The site on this bacterial XRE family transcriptional regulator poses a mixed chemical problem: a binder must cover nonpolar helical side chains while accommodating nearby charges and exposed loop backbone. The candidate is a 76-residue helical minibinder. All structures and effects described here are computed predictions, assessed at the interface, rather than measurements.

Target sequence: MHVEKGSSNAYADLDTPDADAMQRKAMLVMRIIDVISAKALGLAQASALMEIEASCLEAWLRGHFRDTDETVLHACLHLLEIQRH

Starting binder sequence: MDERLRGLLAAVYRYADEVERTAGLPRSKIRAIYKFARMLERKVNKGIRENLPLAVKINIAVQSKIFIALLMGYLW

Predicted structure:
């Protein structure tokens, strides 16, 4: 069975607890980063728009988002996407 | 895109090497890390060599970035 050659979920391949959730969170964080970059936002501006601490955003950029609820990540992405400037 | 894929692959190996040196992970997990890195390397090399469609190259880049985030999580 080769539905996903070599698996497309690295967290699962590494036996990470809650691997599917981690993969979904990682995708959301990557989308957040892409929006921040597209809007040319600094760390302080982005964290303020998302209504989170700058240190929290820094943690996400370093791969630490296990303890962040998926719903929080969705809300952050939404807050960034509704900003007009 | 090809230059970006090469850069992402280089970053994958840099972070994997740092994790191996510093994170204190079991040998089995270190082996799994490098196995995934080699799989990404094969995808990158094939994508460039065969000039695969842009959508395929973008997917490889996304997989690489997620793996880098995973590796960074072991470091901090």
């Amino acid at each position: 069975m080769h539905v996903e050659k070599g698996s497309s979920n690295a967290y699962a391949d590494l036996d990470t607890p809650d691997a599917d959730a981690m993969q979904r969170k990682a995708m959301l964080v990557m989308r957040i980063i892409d929006v921040i970059s597209a809007k040319a936002l600094g760390l302080a501006q982005a964290s303020a728009l998302m209504e989170i601490e700058a240190s929290c955003l820094e943690a996400w950029l370093r791969g630490h988002f296990r303890d962040t609820d998926e719903t929080v990540l969705h809300a952050c992405l939404h807050l960034l996407e509704i900003q007009r400037h | 895109m090809d230059e970006r894929l090469r850069g992402l692959l280089a970053a994958v190996y840099r972070y994997a090497d740092e994790v191996e040196r510093t994170a204190g992970l079991p040998r089995s997990k270190i082996r799994a890390i490098y196995k995934f890195a080699r799989m990404l390397e094969r995808k990158v090399n094939k994508g460039i060599r065969e000039n695969l469609p842009l959508a395929v190259k973008i997917n490889i880049a996304v997989q690489s970035k997620i793996f880098i985030a995973l590796l960074m999580g072991y470091l901090w």

Each mutant is compared with the reference, the best design so far, beginning with the starting binder. Residues belong to the binder unless labelled as the target's.

## Mutant 1

In K29->Y + L70->Q, the original lysine hydrogen-bonds to the backbone of target L14, and the leucine lies against target A10, Y11 and L14. The predicted outcome is a loss of affinity. No reliable pose emerges, but polar glutamine may suit this nonpolar patch poorly.

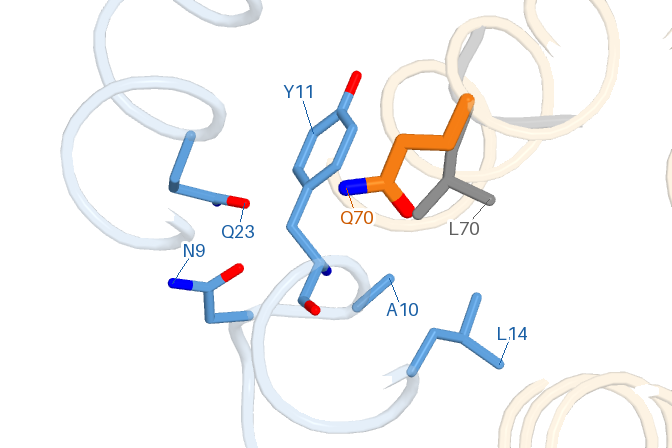
L70->Q overlaid on the reference pose near target A10, Y11 and L14, with the old side chain gray, the new one orange and target residues blue. Dashes in these pictures mark polar contacts in a single prediction; a bond that most other predictions lack is treated as absent in the text.

## Mutant 2

A32->G + G73->K replaces an alanine that grazes target D13 and L14 and a glycine that shares a backbone hydrogen bond with target R62. Predicted affinity stands below that of the reference. The binding geometry is uncertain; lysine may crowd the backbone contact, or the new glycine may loosen helix 2.

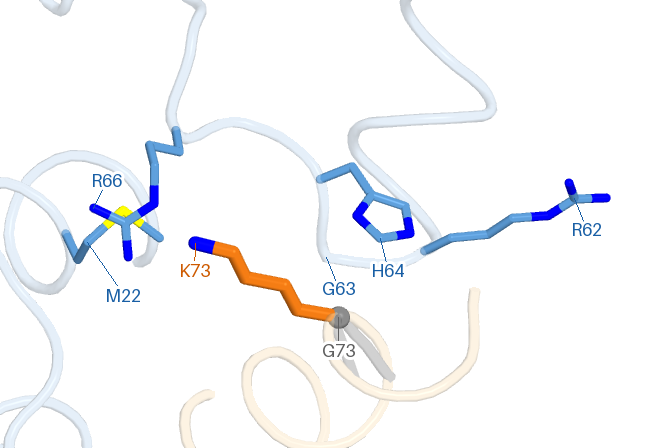
G73->K overlaid on the reference pose near target R62, G63 and H64.

## Mutant 3

K43->V + G73->N changes the same glycine and a lysine with no persistent target contact. Introduced into the reference, the pair produces a computed loss in binding. The model cannot place the binder reliably, possibly because asparagine needs more room beside target R62.

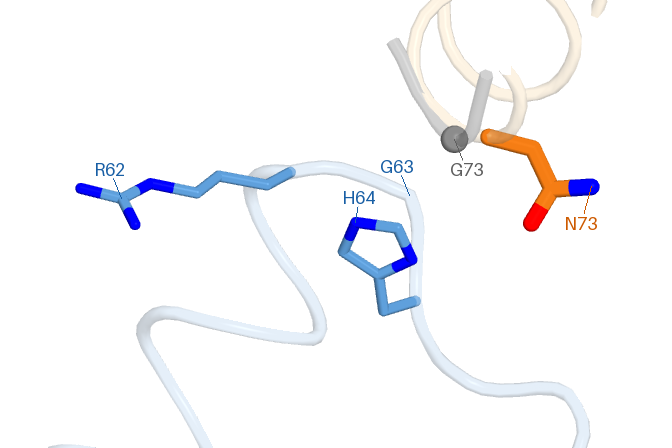
G73->N on the reference pose, beside target R62, G63 and H64.

## Mutant 4

I66->E + M72->E alters helix 3, where the isoleucine contacts target Q23, A26 and M27, and the methionine contacts target R62. This mutant is expected to bind less tightly. Its contacts are unresolved, although burying a carboxylate at position 66 would plausibly be costly.

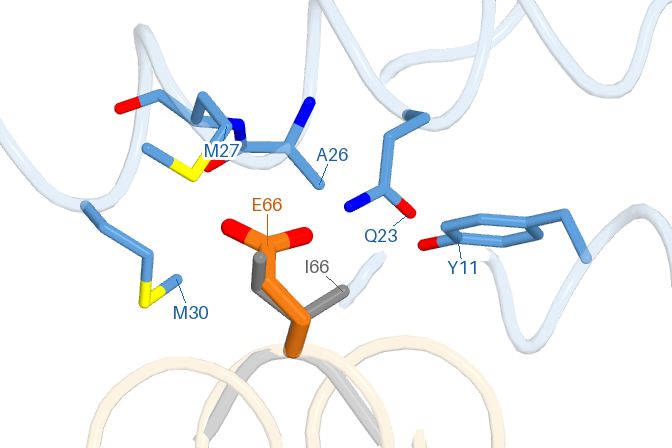
I66->E on the reference pose, among target Q23, A26, M27 and M30.

## Mutant 5

In Q63->Y + K65->E, the glutamine only brushes target S8, while the lysine rests on target M30 and forms a salt bridge with target D34. In the model, the pair seems to disfavor complex formation. No dependable structure results, but the charge reversal probably turns attraction to target D34 into repulsion.

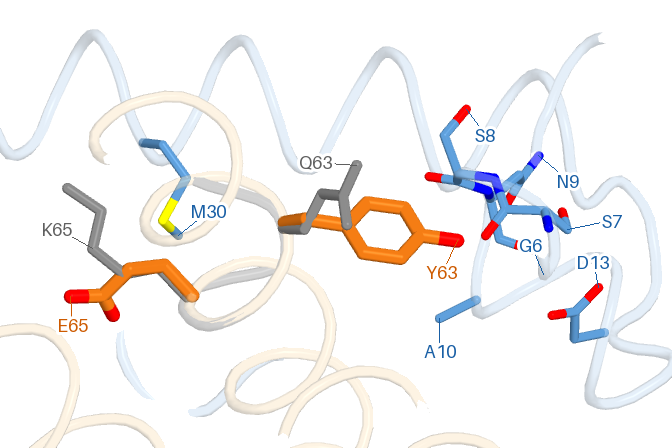
Q63->Y + K65->E on the reference pose, with target S7, S8 and M30.

## Mutant 6

F67->H + L70->V replaces two residues that cover target A10, with the leucine also reaching target Y11 and L14. Predicted affinity is compromised. The pose is unsettled, and the smaller side chains may leave this hydrophobic surface poorly covered.

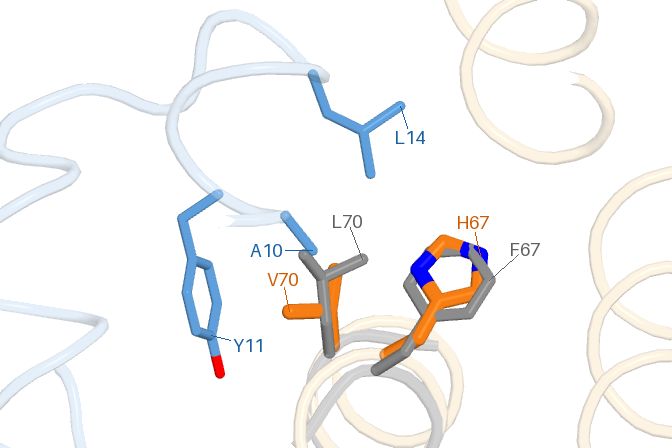
F67->H + L70->V on the reference pose, facing target A10, Y11 and L14.

## Mutant 7

K29->Y + V62->F removes the lysine bonded to target L14 and a valine touching target M27. The prediction is a loss of affinity. Without a trustworthy pose, the cause could be either a missing hydrogen bond or excess bulk at position 62.

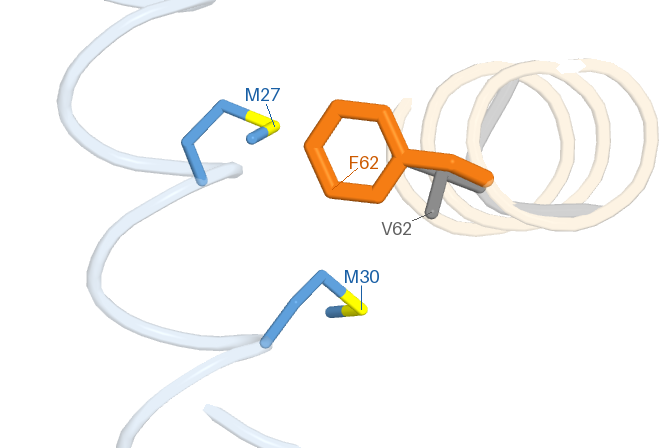
V62->F on the reference pose, near target M27 and M30.

## Mutant 8

G73->H + W76->H changes the glycine bonded to target R62 and the terminal tryptophan, which lies against target R62 and H64 and makes a backbone hydrogen bond to the latter. Computed affinity falls below that of the reference. The arrangement remains undetermined, though crowding at position 73 is again plausible.

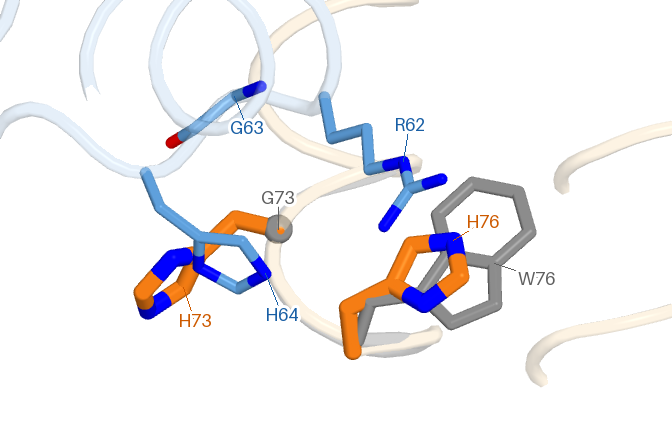
G73->H + W76->H on the reference pose, beside target R62, G63 and H64.

## Mutant 9

A11->E + W76->N replaces that tryptophan and a helix 1 alanine that makes no lasting target contact. The pair produces a predicted loss in binding. No credible pose is available to explain the result or assign it to either mutation.

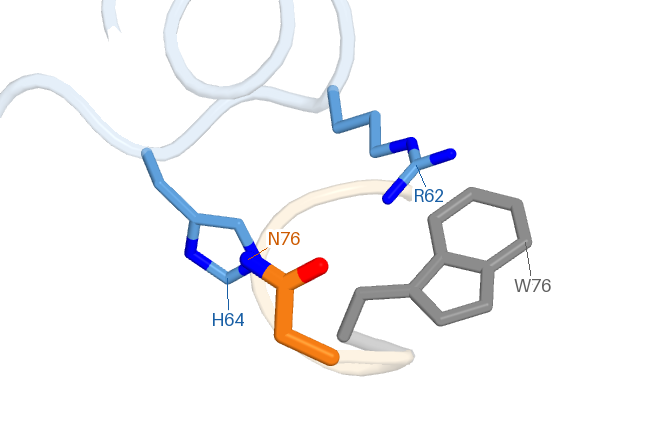
W76->N on the reference pose, near target R62 and H64.

## Mutant 10

K65->F + G73->N alters the lysine paired with target D34 and the glycine bonded to target R62. The binder is expected to hold the target less tightly. Its placement is uncertain, but phenylalanine cannot form the salt bridge, and asparagine may fit poorly.

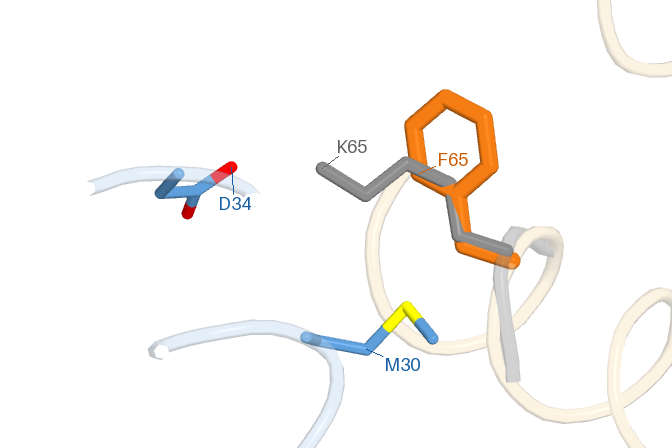
K65->F on the reference pose, near target M30 and D34.

## Mutant 11

V62->N + W76->N replaces the valine on target M27 and the tryptophan on target R62 and H64. The pair is predicted to favor complex formation strongly, and this mutant becomes the reference. N62 now rests against target M30, while N76 only skims target R62 and H64. Because W76->N also occurs in mutant 9, N62 may be the main contributor, but neither mutation is tested alone and the contacts do not explain so large a gain.

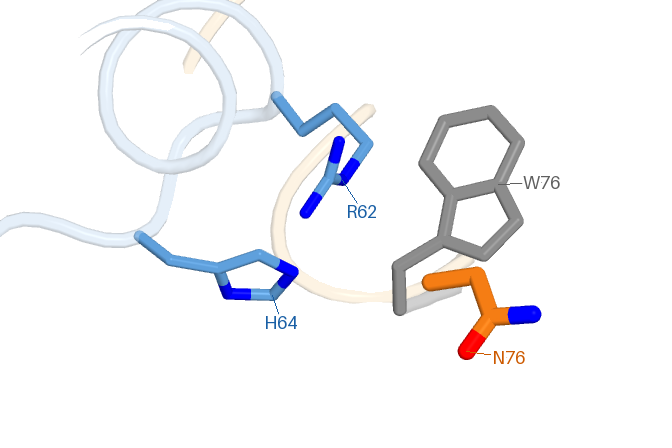
W76->N beside target R62 and H64.

## Mutant 12

In L70->A + Y74->F, the leucine spans target A10, Y11 and L14, and the tyrosine just reaches target L14. Modelled affinity is compromised. A70 retains only target Y11, and although F74 now leans on target L14, this apparently fails to replace the leucine's coverage.

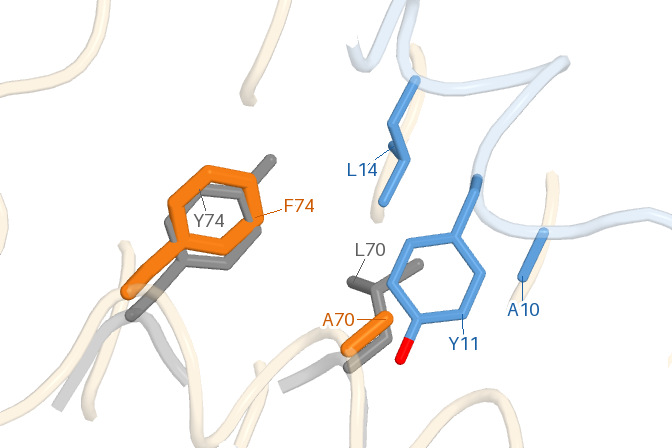
L70->A + Y74->F with target A10, Y11 and L14.

## Mutant 13

I33->V + K65->R changes an isoleucine on target L14 and the lysine that engages target M30 and D34. The predicted outcome is a gain of affinity, and both mutations enter the reference. R65 preserves the packing and salt bridge and adds a hydrogen bond to the backbone of target M30, while I66 picks up target Y11. V33 largely withdraws from target L14, so arginine's greater reach and hydrogen-bonding capacity offer the likelier explanation.

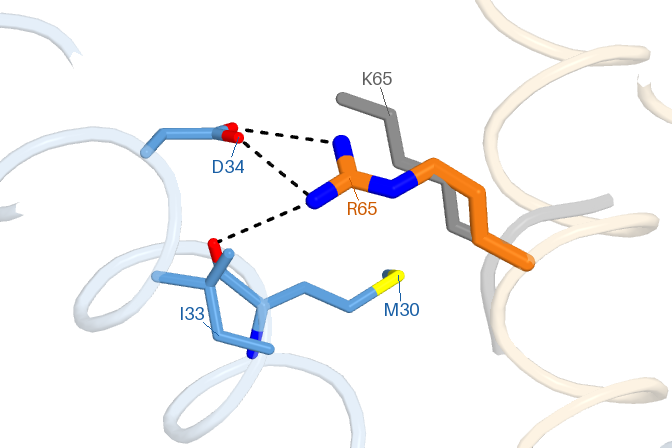
K65->R with target M30, I33 and D34.

## Mutant 14

V33->I + F36->Y restores isoleucine where valine scarcely meets target L14, and replaces a phenylalanine lying on target A10 and D13. Computed affinity stands above that of the reference, and both mutations are carried forward. I33 regains its packing against target L14. Y36 keeps the ring's contacts and also touches target S7, whose backbone now hydrogen-bonds to both Y36 and Q63. The restored packing and the new polar contacts may both contribute.

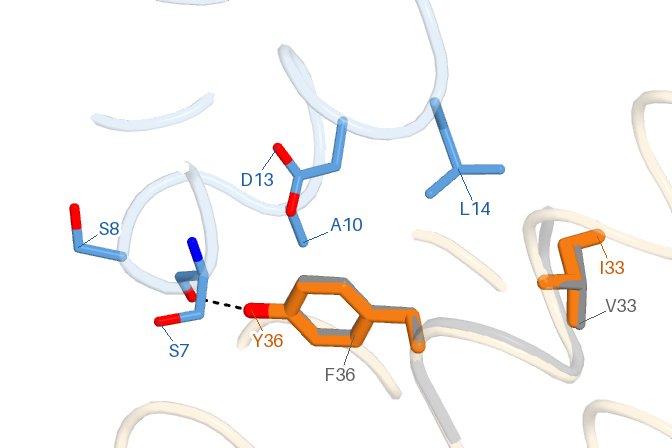
V33->I + F36->Y with target S7, A10, D13 and L14.

## Mutant 15

In Q63->E + L75->V, the glutamine bonds to the backbone of target S7, and the leucine's backbone bonds to target H64. The pair produces a modelled loss in binding. Both hydrogen bonds disappear, as does the packing of Y36 and M39 against target S7. Glutamate lacks glutamine's amide donor, which may help release this target loop.

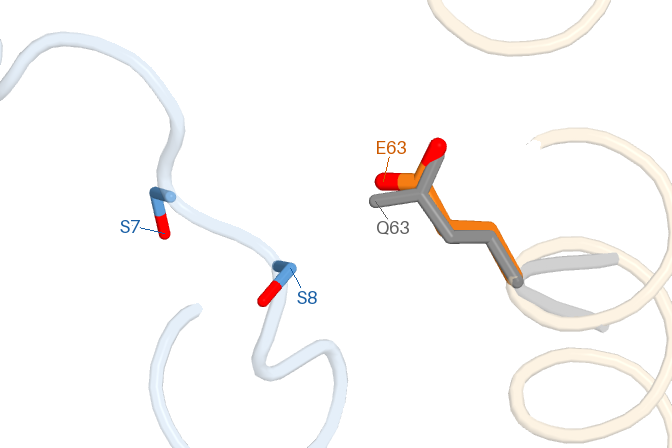
Q63->E near target S7 and S8.

## Mutant 16

A32->Q + G73->A changes residues now in only glancing contact, the alanine with target L14 and the glycine with target R62, G63 and H64. This mutant is expected to bind about as tightly as the reference and is not adopted. Q32 hydrogen-bonds to target D15, A73 makes a backbone bond with target R62 and touches target G63, and F67 meets target A10. These additions may be offset as I33, I66 and L75 lose contacts with target L14, M30 and H64, respectively.

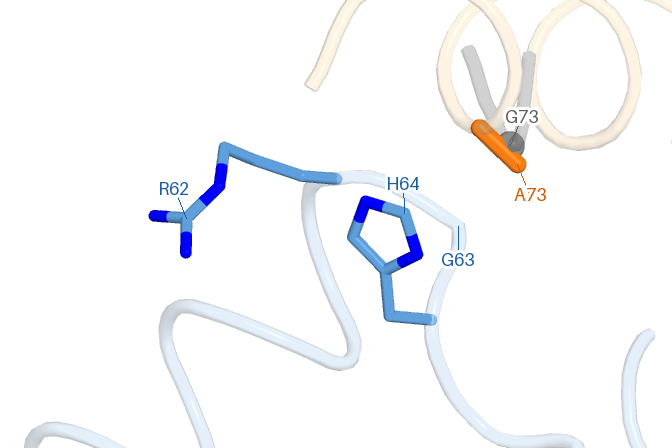
G73->A beside target R62, G63 and H64.

## Mutant 17

L70->M + G73->P replaces the same glycine and the leucine on target A10, Y11 and L14. In the prediction, the pair seems to disfavor complex formation. M70 keeps the leucine's partners, P73 meets target G63 and H64, and F67 gains target A10. However, I33 loses its packing on target L14, and Y36 its bond and packing with target S7. Proline may distort helix 3 and shift the binder.

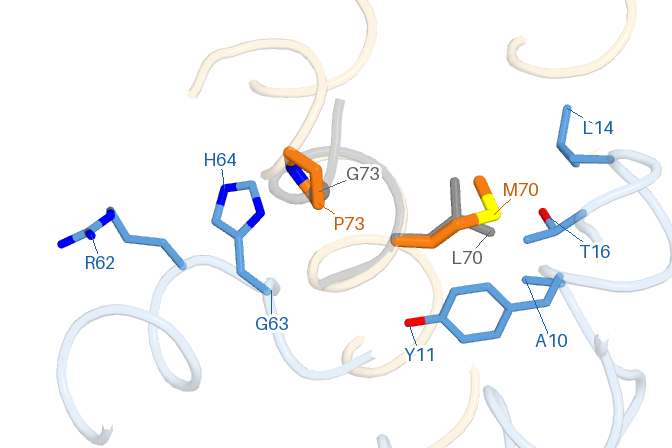
L70->M + G73->P with target A10, Y11, L14, G63 and H64.

## What the target favors

The best design is mutant 14, which carries F36->Y + V62->N + K65->R + W76->N relative to the start. Its predicted binding is far better, and its interface is modelled with confidence.

Final binder sequence: MDERLRGLLAAVYRYADEVERTAGLPRSKIRAIYKYARMLERKVNKGIRENLPLAVKINIANQSRIFIALLMGYLN

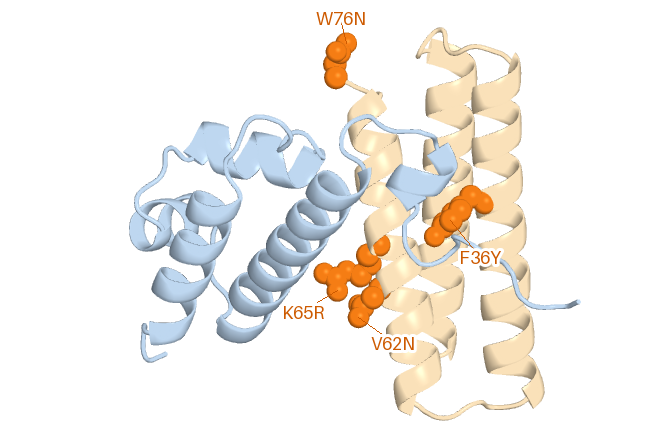
The final complex, with the target pale blue, the binder pale orange and side chains that differ from the start as orange spheres.

The predictions favor an aliphatic center, with L70 over target A10, Y11 and L14, I33 on target L14, and I66 against target Y11, Q23, A26 and M30. Around it, they favor a long cation at position 65 for target D34, a small amide at 62 beside target M30, and hydrogen-bond donors facing the target backbone: Y36 and Q63 for target S7, and K29 for target L14. M39 and M72 add packing on target S7 and R62, respectively, and the L75 backbone bonds to target H64. Position 76 need not be aromatic.

Because the mutations come in pairs, the cautions are inferences. The predictions argue against polar or smaller residues at position 70, acidic residues at 63, 65 or 66, aromatic residues at 29, 62 or 65, and proline or side chains larger than alanine at 73.